Changing a nanobody against proteasome assembly chaperone 3

The target is proteasome assembly chaperone 3 from the Asgard group: MDAKNINDFDVETKTGSLRVRVMYLENGLIILLSDSSEFRLGNTAVSIPEGRGRNEPASTTLFSKAMDSTLARTLAERISSWTEKSCILVVSVKDFDRASTMGVMRALKQHLQQE

The starting nanobody and first reference, numbered sequentially rather than by an antibody scheme: QVQLVESGGGLVQAGGSLRLSCAVSGRISSNYAAGWFRQAPGKEREFVATINVDPVIKLYADSVKGRFTISRDTAKNMVFLQMNSLKIEDTALYYCAVGDVKLGPREPEPSDYDYWGQGTQVTVSS

All structures, and every verdict on whether a change improves, harms or preserves binding, are computed rather than measured.

1. Binder I57 in CDR2 rests against target F9 and A107; in CDR3, L103 grazes target Q110, H111 and Q114, and E109 has no lasting contact. How would I57D, L103F and E109D change engagement with the target? They greatly weaken predicted engagement, and the mutant cannot be placed reliably. A charge beside nonpolar F9 is a plausible cause, though the changes are not separated.

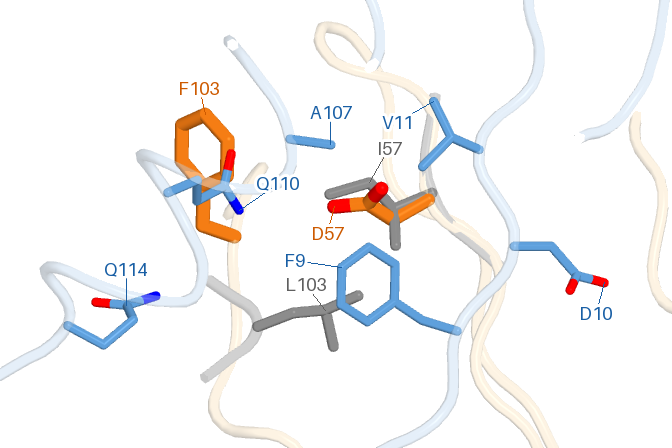
L103F and I57D overlaid on the reference pose near target F9, A107 and Q110, with old side chains gray, new ones orange and target residues blue. Dashes in these pictures mark polar contacts in a single prediction; the text follows the consensus of the predictions, so the two can differ.

2. Binder D54 forms a salt bridge with target R106, binder K58 pairs with the target's D10 backbone and E12 charge, and binder L103 makes only glancing contact. Is complex formation favoured or disfavoured by D54I, K58I and L103N? Strongly disfavoured, the prediction says. No dependable pose emerges, perhaps because isoleucine can preserve neither CDR2 salt bridge.

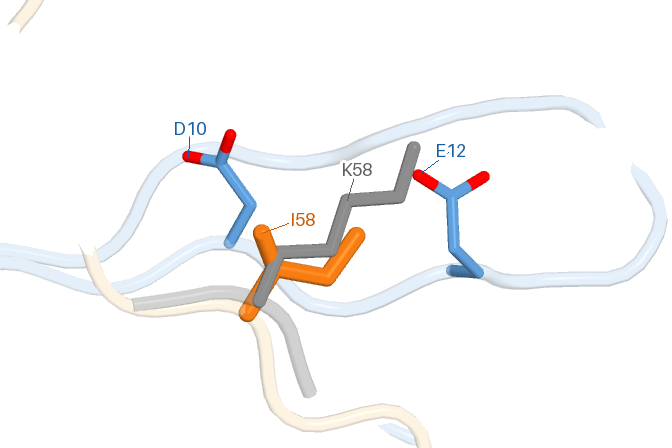
K58I overlaid on the reference pose beside target D10 and E12.

3. Binder P105 in CDR3 lies against target A3 and H111, and its backbone hydrogen-bonds to K4 and N7. True or false: P105R would cost the binder some binding. False; predicted binding rises greatly, and this mutant becomes the reference. Arginine contacts target A3 and Y24, hydrogen-bonds to N5 and the K4 backbone, and keeps the N7 bond. Binder K102 and G104 also pick up target Q114 and H111, respectively. The long side chain probably helps by supplying hydrogen-bond donors that proline lacks.

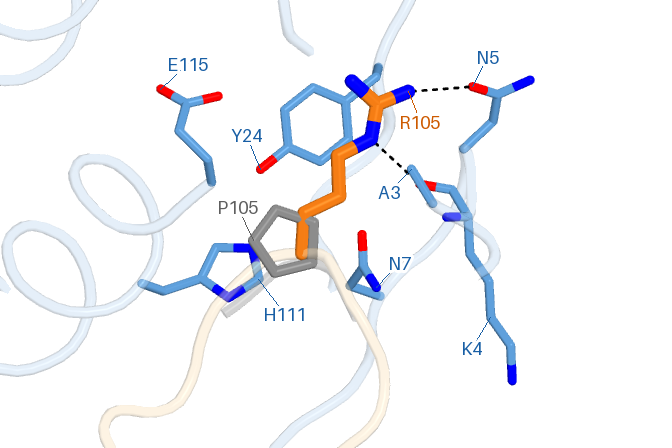
P105R among target A3, K4, N5, N7 and Y24.

4. Binder P55 in CDR2 sits against R106 and A107 of a target helix. How would P55L change engagement? It sharply weakens modelled engagement, leaving no trustworthy pose. Leucine may fit poorly where the compact ring lies, or leave the loop too flexible.

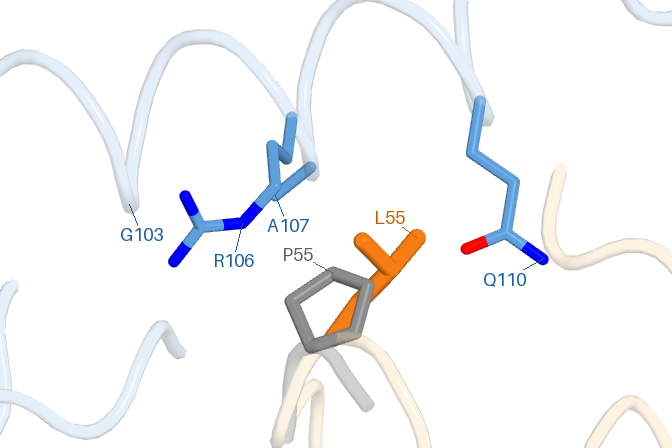
P55L beside target G103, R106, A107 and Q110.

5. Binder I57 touches target F9 and A107. Is complex formation favoured or disfavoured by I57V? It is predicted to be favoured, and V57 joins R105 in the reference. Valine keeps only the F9 contact. Binder R105 and R106 gain hydrogen bonds to the backbones of target K4 and M1, while binder D62 loses its salt bridge to K4. A smaller, still nonpolar residue may let the binder settle differently.

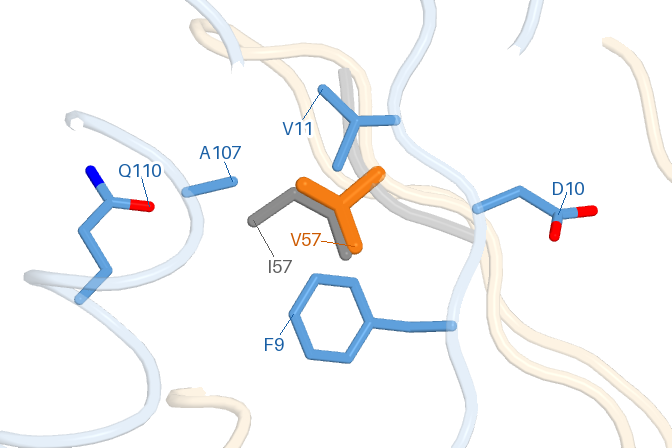
I57V near target F9, V11 and A107.

6. In CDR3, V101 has no persistent contact, R105 engages target A3, K4, N5, N7 and Y24, and E107 brushes target M1. True or false: V101Q, R105K and E107Y would cost some binding. True; the computed loss is large, with no reliable placement. Removing arginine's branched hydrogen-bonding tip may contribute, but the other changes could too.

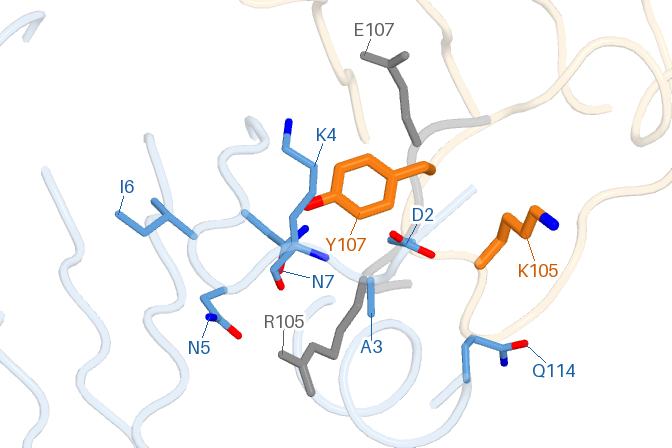
R105K and E107Y overlaid on the reference pose near target A3, K4, N5 and N7.

7. Binder V57 leans on target F9. How would V57T change engagement? It weakens predicted engagement. Threonine touches target V11 instead, and binder R106 loses its bond to target M1. Since threonine and valine are similar in size, the likely problem is a hydroxyl in nonpolar surroundings.

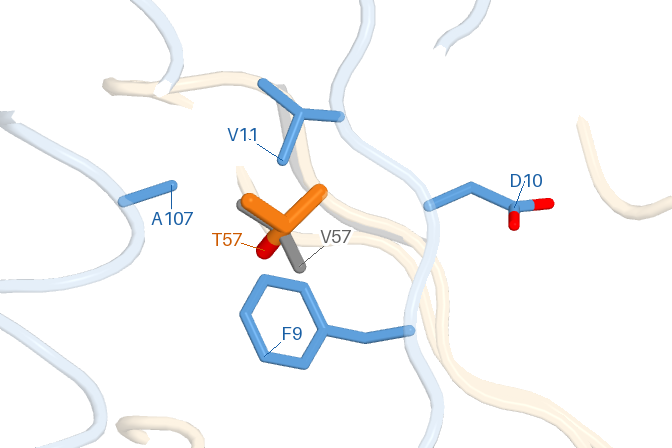
V57T near target F9 and V11.

8. Binder P55 meets target R106 and A107. Is complex formation favoured or disfavoured by P55V? Heavily disfavoured in the prediction. Valine keeps those contacts, binder N52 and V57 gain target Q110 and A107, and binder R106 loses its bond to target M1. These contacts do not explain so large a drop; proline's restraint on the backbone may be what matters.

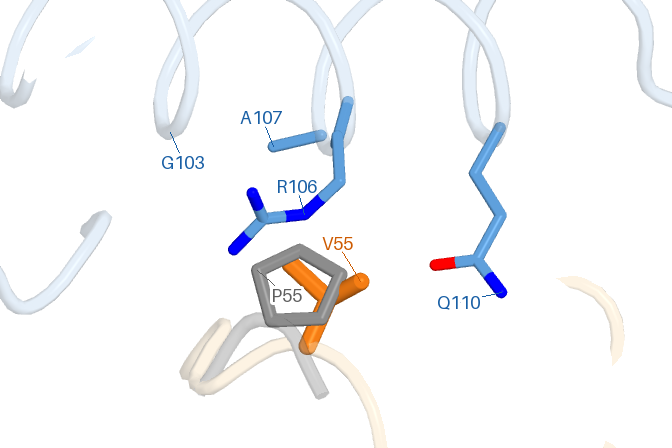
P55V beside target R106, A107 and Q110.

9. Binder D54 pairs with target R106, V56 touches target E12 and bonds to its backbone, and K102 rests on target Q114. True or false: D54E, V56N and K102N would cost some binding. True, predicted binding falls. E54 and N56 keep their partners, but N102 only skims target Q110. Binder K58 loses its E12 salt bridge and R105 its backbone pairing with target K4, although binder D62 regains K4. The losses may outweigh that gain, but no single change can be blamed.

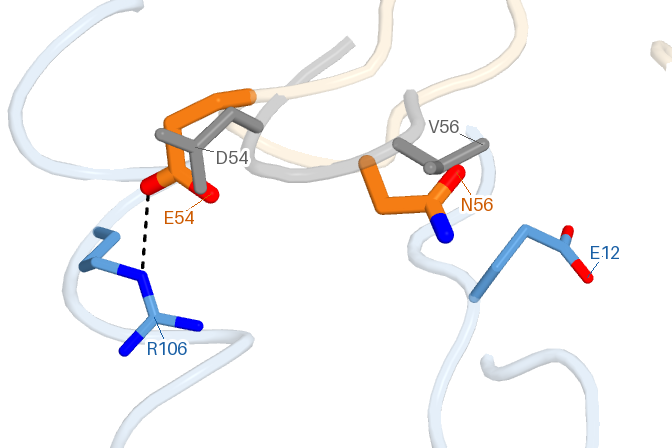
V56N and D54E with target E12 and R106.

10. The ring of binder P55 nestles against target R106 and A107. How would P55Y change engagement? Engagement is expected to be far weaker, and no convincing pose is found. Small, medium and aromatic replacements all fare badly, suggesting a need for proline's particular shape and rigidity.

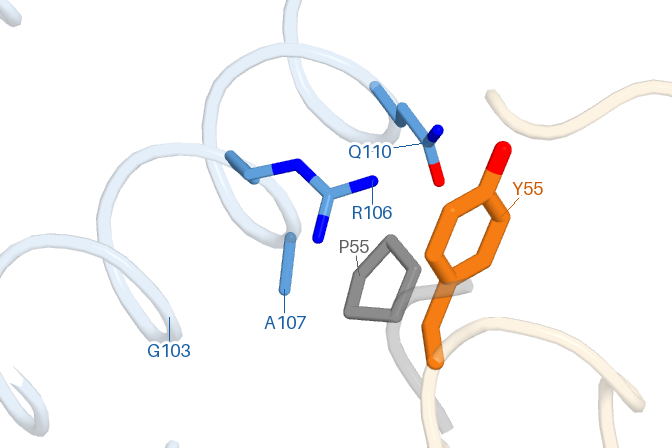
P55Y overlaid on the reference pose beside target R106 and A107.

11. Binder V57 contacts target F9, while L59 lightly touches target D8 and F9, and L103 grazes target Q110, H111 and Q114. Is complex formation favoured or disfavoured by V57M, L59Y and L103I? Favoured, as computed, and all three enter the reference. M57 spans target F9, A107 and Q110; Y59 hydrogen-bonds to target K4; I103 meets target F9 and bonds through its backbone to H111, as binder G104 ceases to. Binder N52 and K102 gain target Q110, and the D62 salt bridge returns. Fuller nonpolar cover around F9 plausibly helps, though the credit belongs to the set.

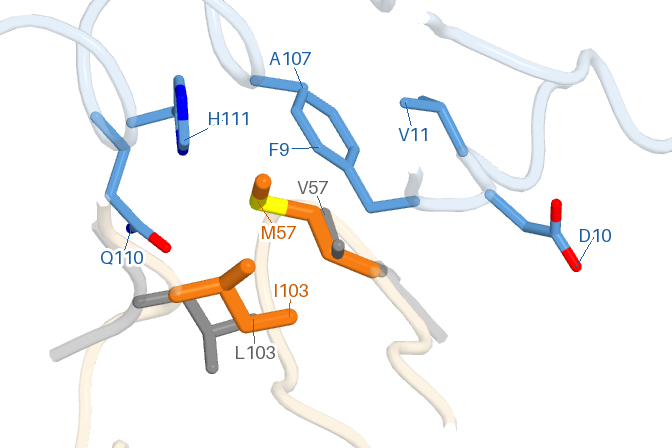
V57M and L103I around target F9, A107, Q110 and H111.

12. Binder M57 lies across target F9, A107 and Q110. True or false: M57H would cost some binding. True; modelled binding drops steeply, and the pose is uncertain. A rigid, polar ring probably suits this patch poorly, in keeping with the other polar replacements here.

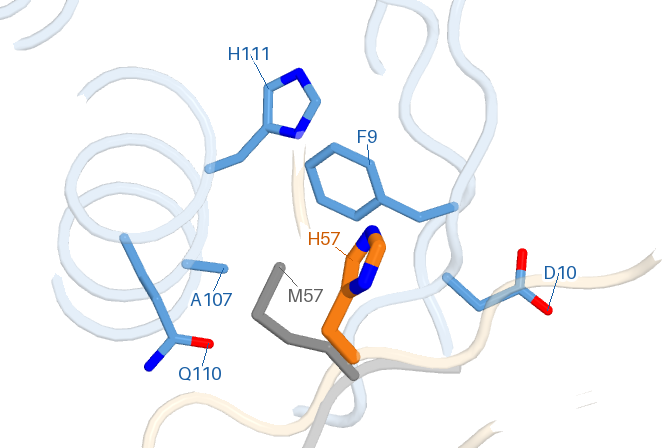
M57H overlaid on the reference pose near target F9, A107 and Q110.

13. Binder E107 now rests against target M1. How would E107N change engagement? It leaves predicted engagement about the same, and the reference keeps E107. Asparagine just brushes target K4, while binder M57, R105 and E109 lose contacts with target Q110, N7 and M1, respectively. The negative charge here appears dispensable.

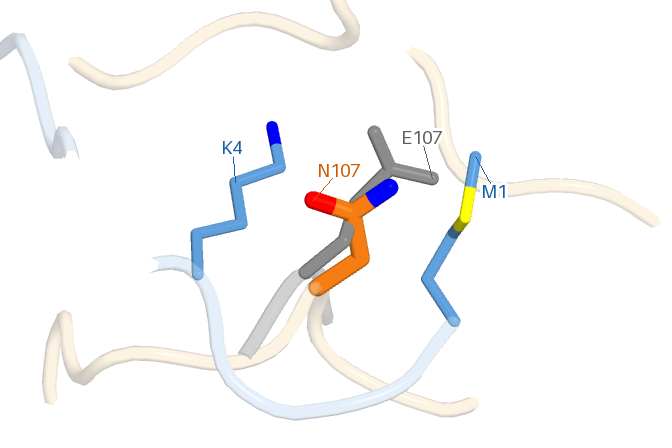
E107N near target M1 and K4.

14. The binder's own R106, in CDR3, lies against target M1 and A3. Is complex formation favoured or disfavoured by R106P? Disfavoured, according to the prediction. Proline touches target N7 instead, binder Y59 trades target K4 for F9 and H111, and binder N52 and K102 release target Q110 and Q114, respectively. Proline may reshape the loop and disturb the wider interface.

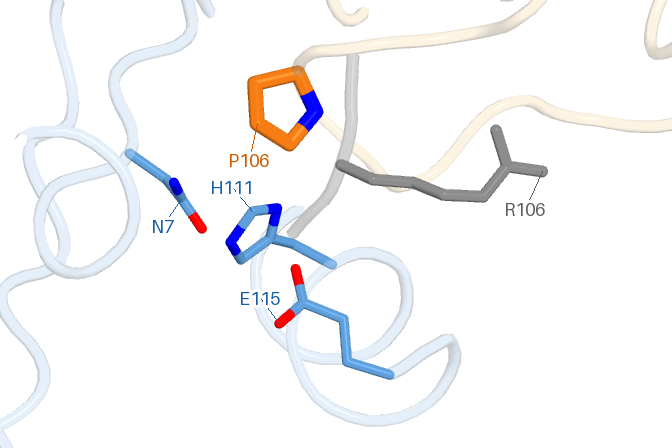
Binder R106P near target N7, H111 and E115, with the old binder overlaid on the new pose.

15. Binder K58 holds target D10 and E12, K102 touches target Q110 and Q114, and R105 engages the target's N-terminal segment and Y24. True or false: K58P, K102T and R105L would cost some binding. True, with a large predicted loss and no credible pose. Proline lacks a backbone NH and leucine's side chain cannot hydrogen-bond, so both loops may suffer.

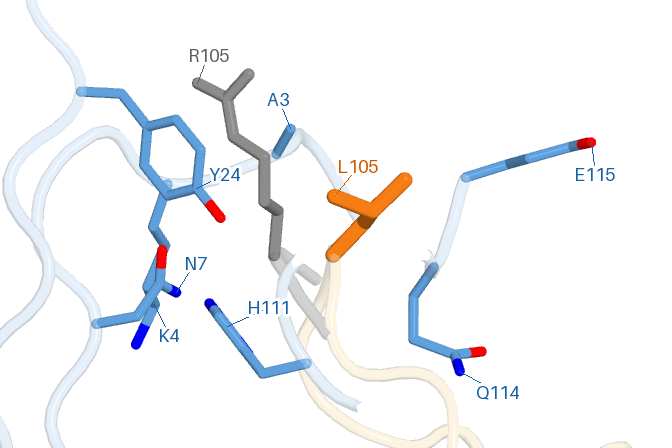
R105L overlaid on the reference pose near target A3, K4, N7 and Y24.

16. Binder R105 contacts target A3 and Y24 and hydrogen-bonds to K4, N5 and N7. How would R105Q change engagement? It weakens computed engagement. Glutamine keeps all but the N5 bond; binder N52 loses target Q110, and Y59 gains target F9. Arginine's extra reach or charge seems to matter.

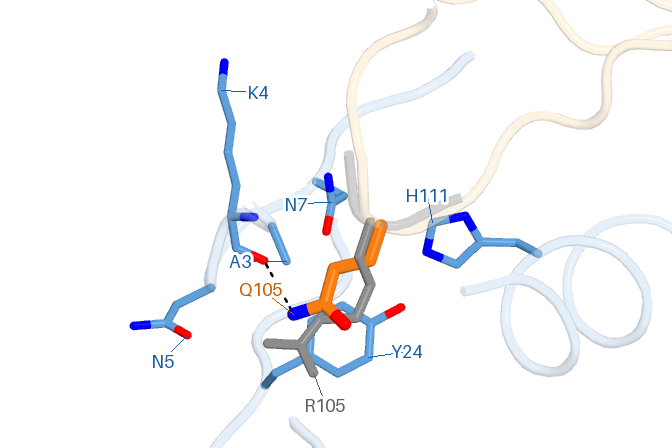
R105Q among target A3, K4, N5, N7 and Y24.

17. Binder K102 lies along target Q110 and Q114, G104 skims target N7, H111 and Q114, and E109 touches target M1 and bonds to its backbone. Is complex formation favoured or disfavoured by K102S, G104Q and E109M? It is predicted to be disfavoured. S102 hardly reaches its partners, Q104 adds no firm contact, and M109 lets go of M1. Binder M57 also loses target Q110, while Y59 gains target D8. Thinner CDR3 contact is a likely reason.

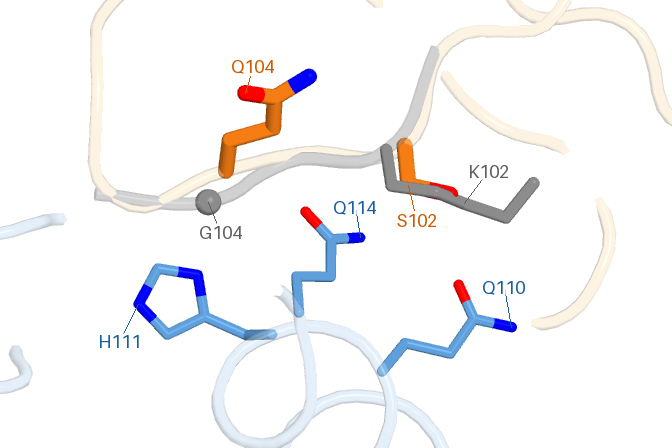
G104Q and K102S near target Q110, H111 and Q114.

18. Binder R105 links target Y24 with A3, K4, N5 and N7. True or false: R105K alone would cost some binding. True, binding is expected to fall. Of those partners lysine keeps only Y24, and its backbone bonds to target Q114. Binder Y59 shifts from target K4 to F9 and H111, while N52 and I103 lose target Q110 and F9. Positive charge alone apparently cannot replace arginine's hydrogen-bonding geometry.

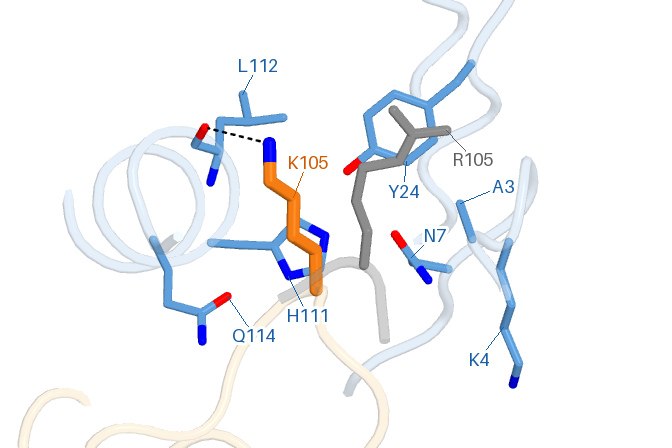
R105K near target K4, N7, Y24 and Q114.

The best design overall is mutant 11, which carries I57M, L59Y, L103I and P105R relative to the start and is predicted to bind far better, with a confidently modelled interface: QVQLVESGGGLVQAGGSLRLSCAVSGRISSNYAAGWFRQAPGKEREFVATINVDPVMKYYADSVKGRFTISRDTAKNMVFLQMNSLKIEDTALYYCAVGDVKIGRREPEPSDYDYWGQGTQVTVSS

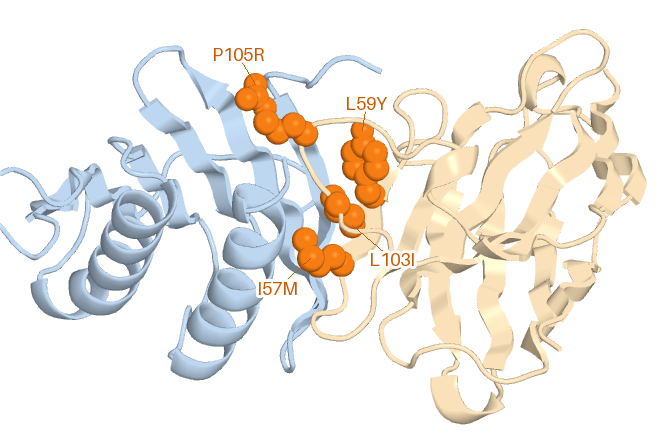
The whole final complex, with the target pale blue, the binder pale orange and side chains that differ from the start as orange spheres.

The predictions favour a binder that holds the target's N-terminal segment, the strand around F9 and the helix around A107 together. The clearest preferences are arginine at binder position 105, for hydrogen bonds to that segment; proline at 55, against the helix; and a nonpolar residue at 57, beside F9. Methionine there does best in company with Y59 and I103.

Binder V56 and K58 pair with the strand's backbone, while D54, K58, D62 and K65 complement the charges of target R106, E12, K4 and D8, although their individual worth is untested. Binder K102 and E109 also seem worth keeping, whereas position 107 tolerates asparagine. The predictions disfavour polar or charged residues at binder position 57, replacing P55, proline at 106, and even lysine or glutamine in place of R105.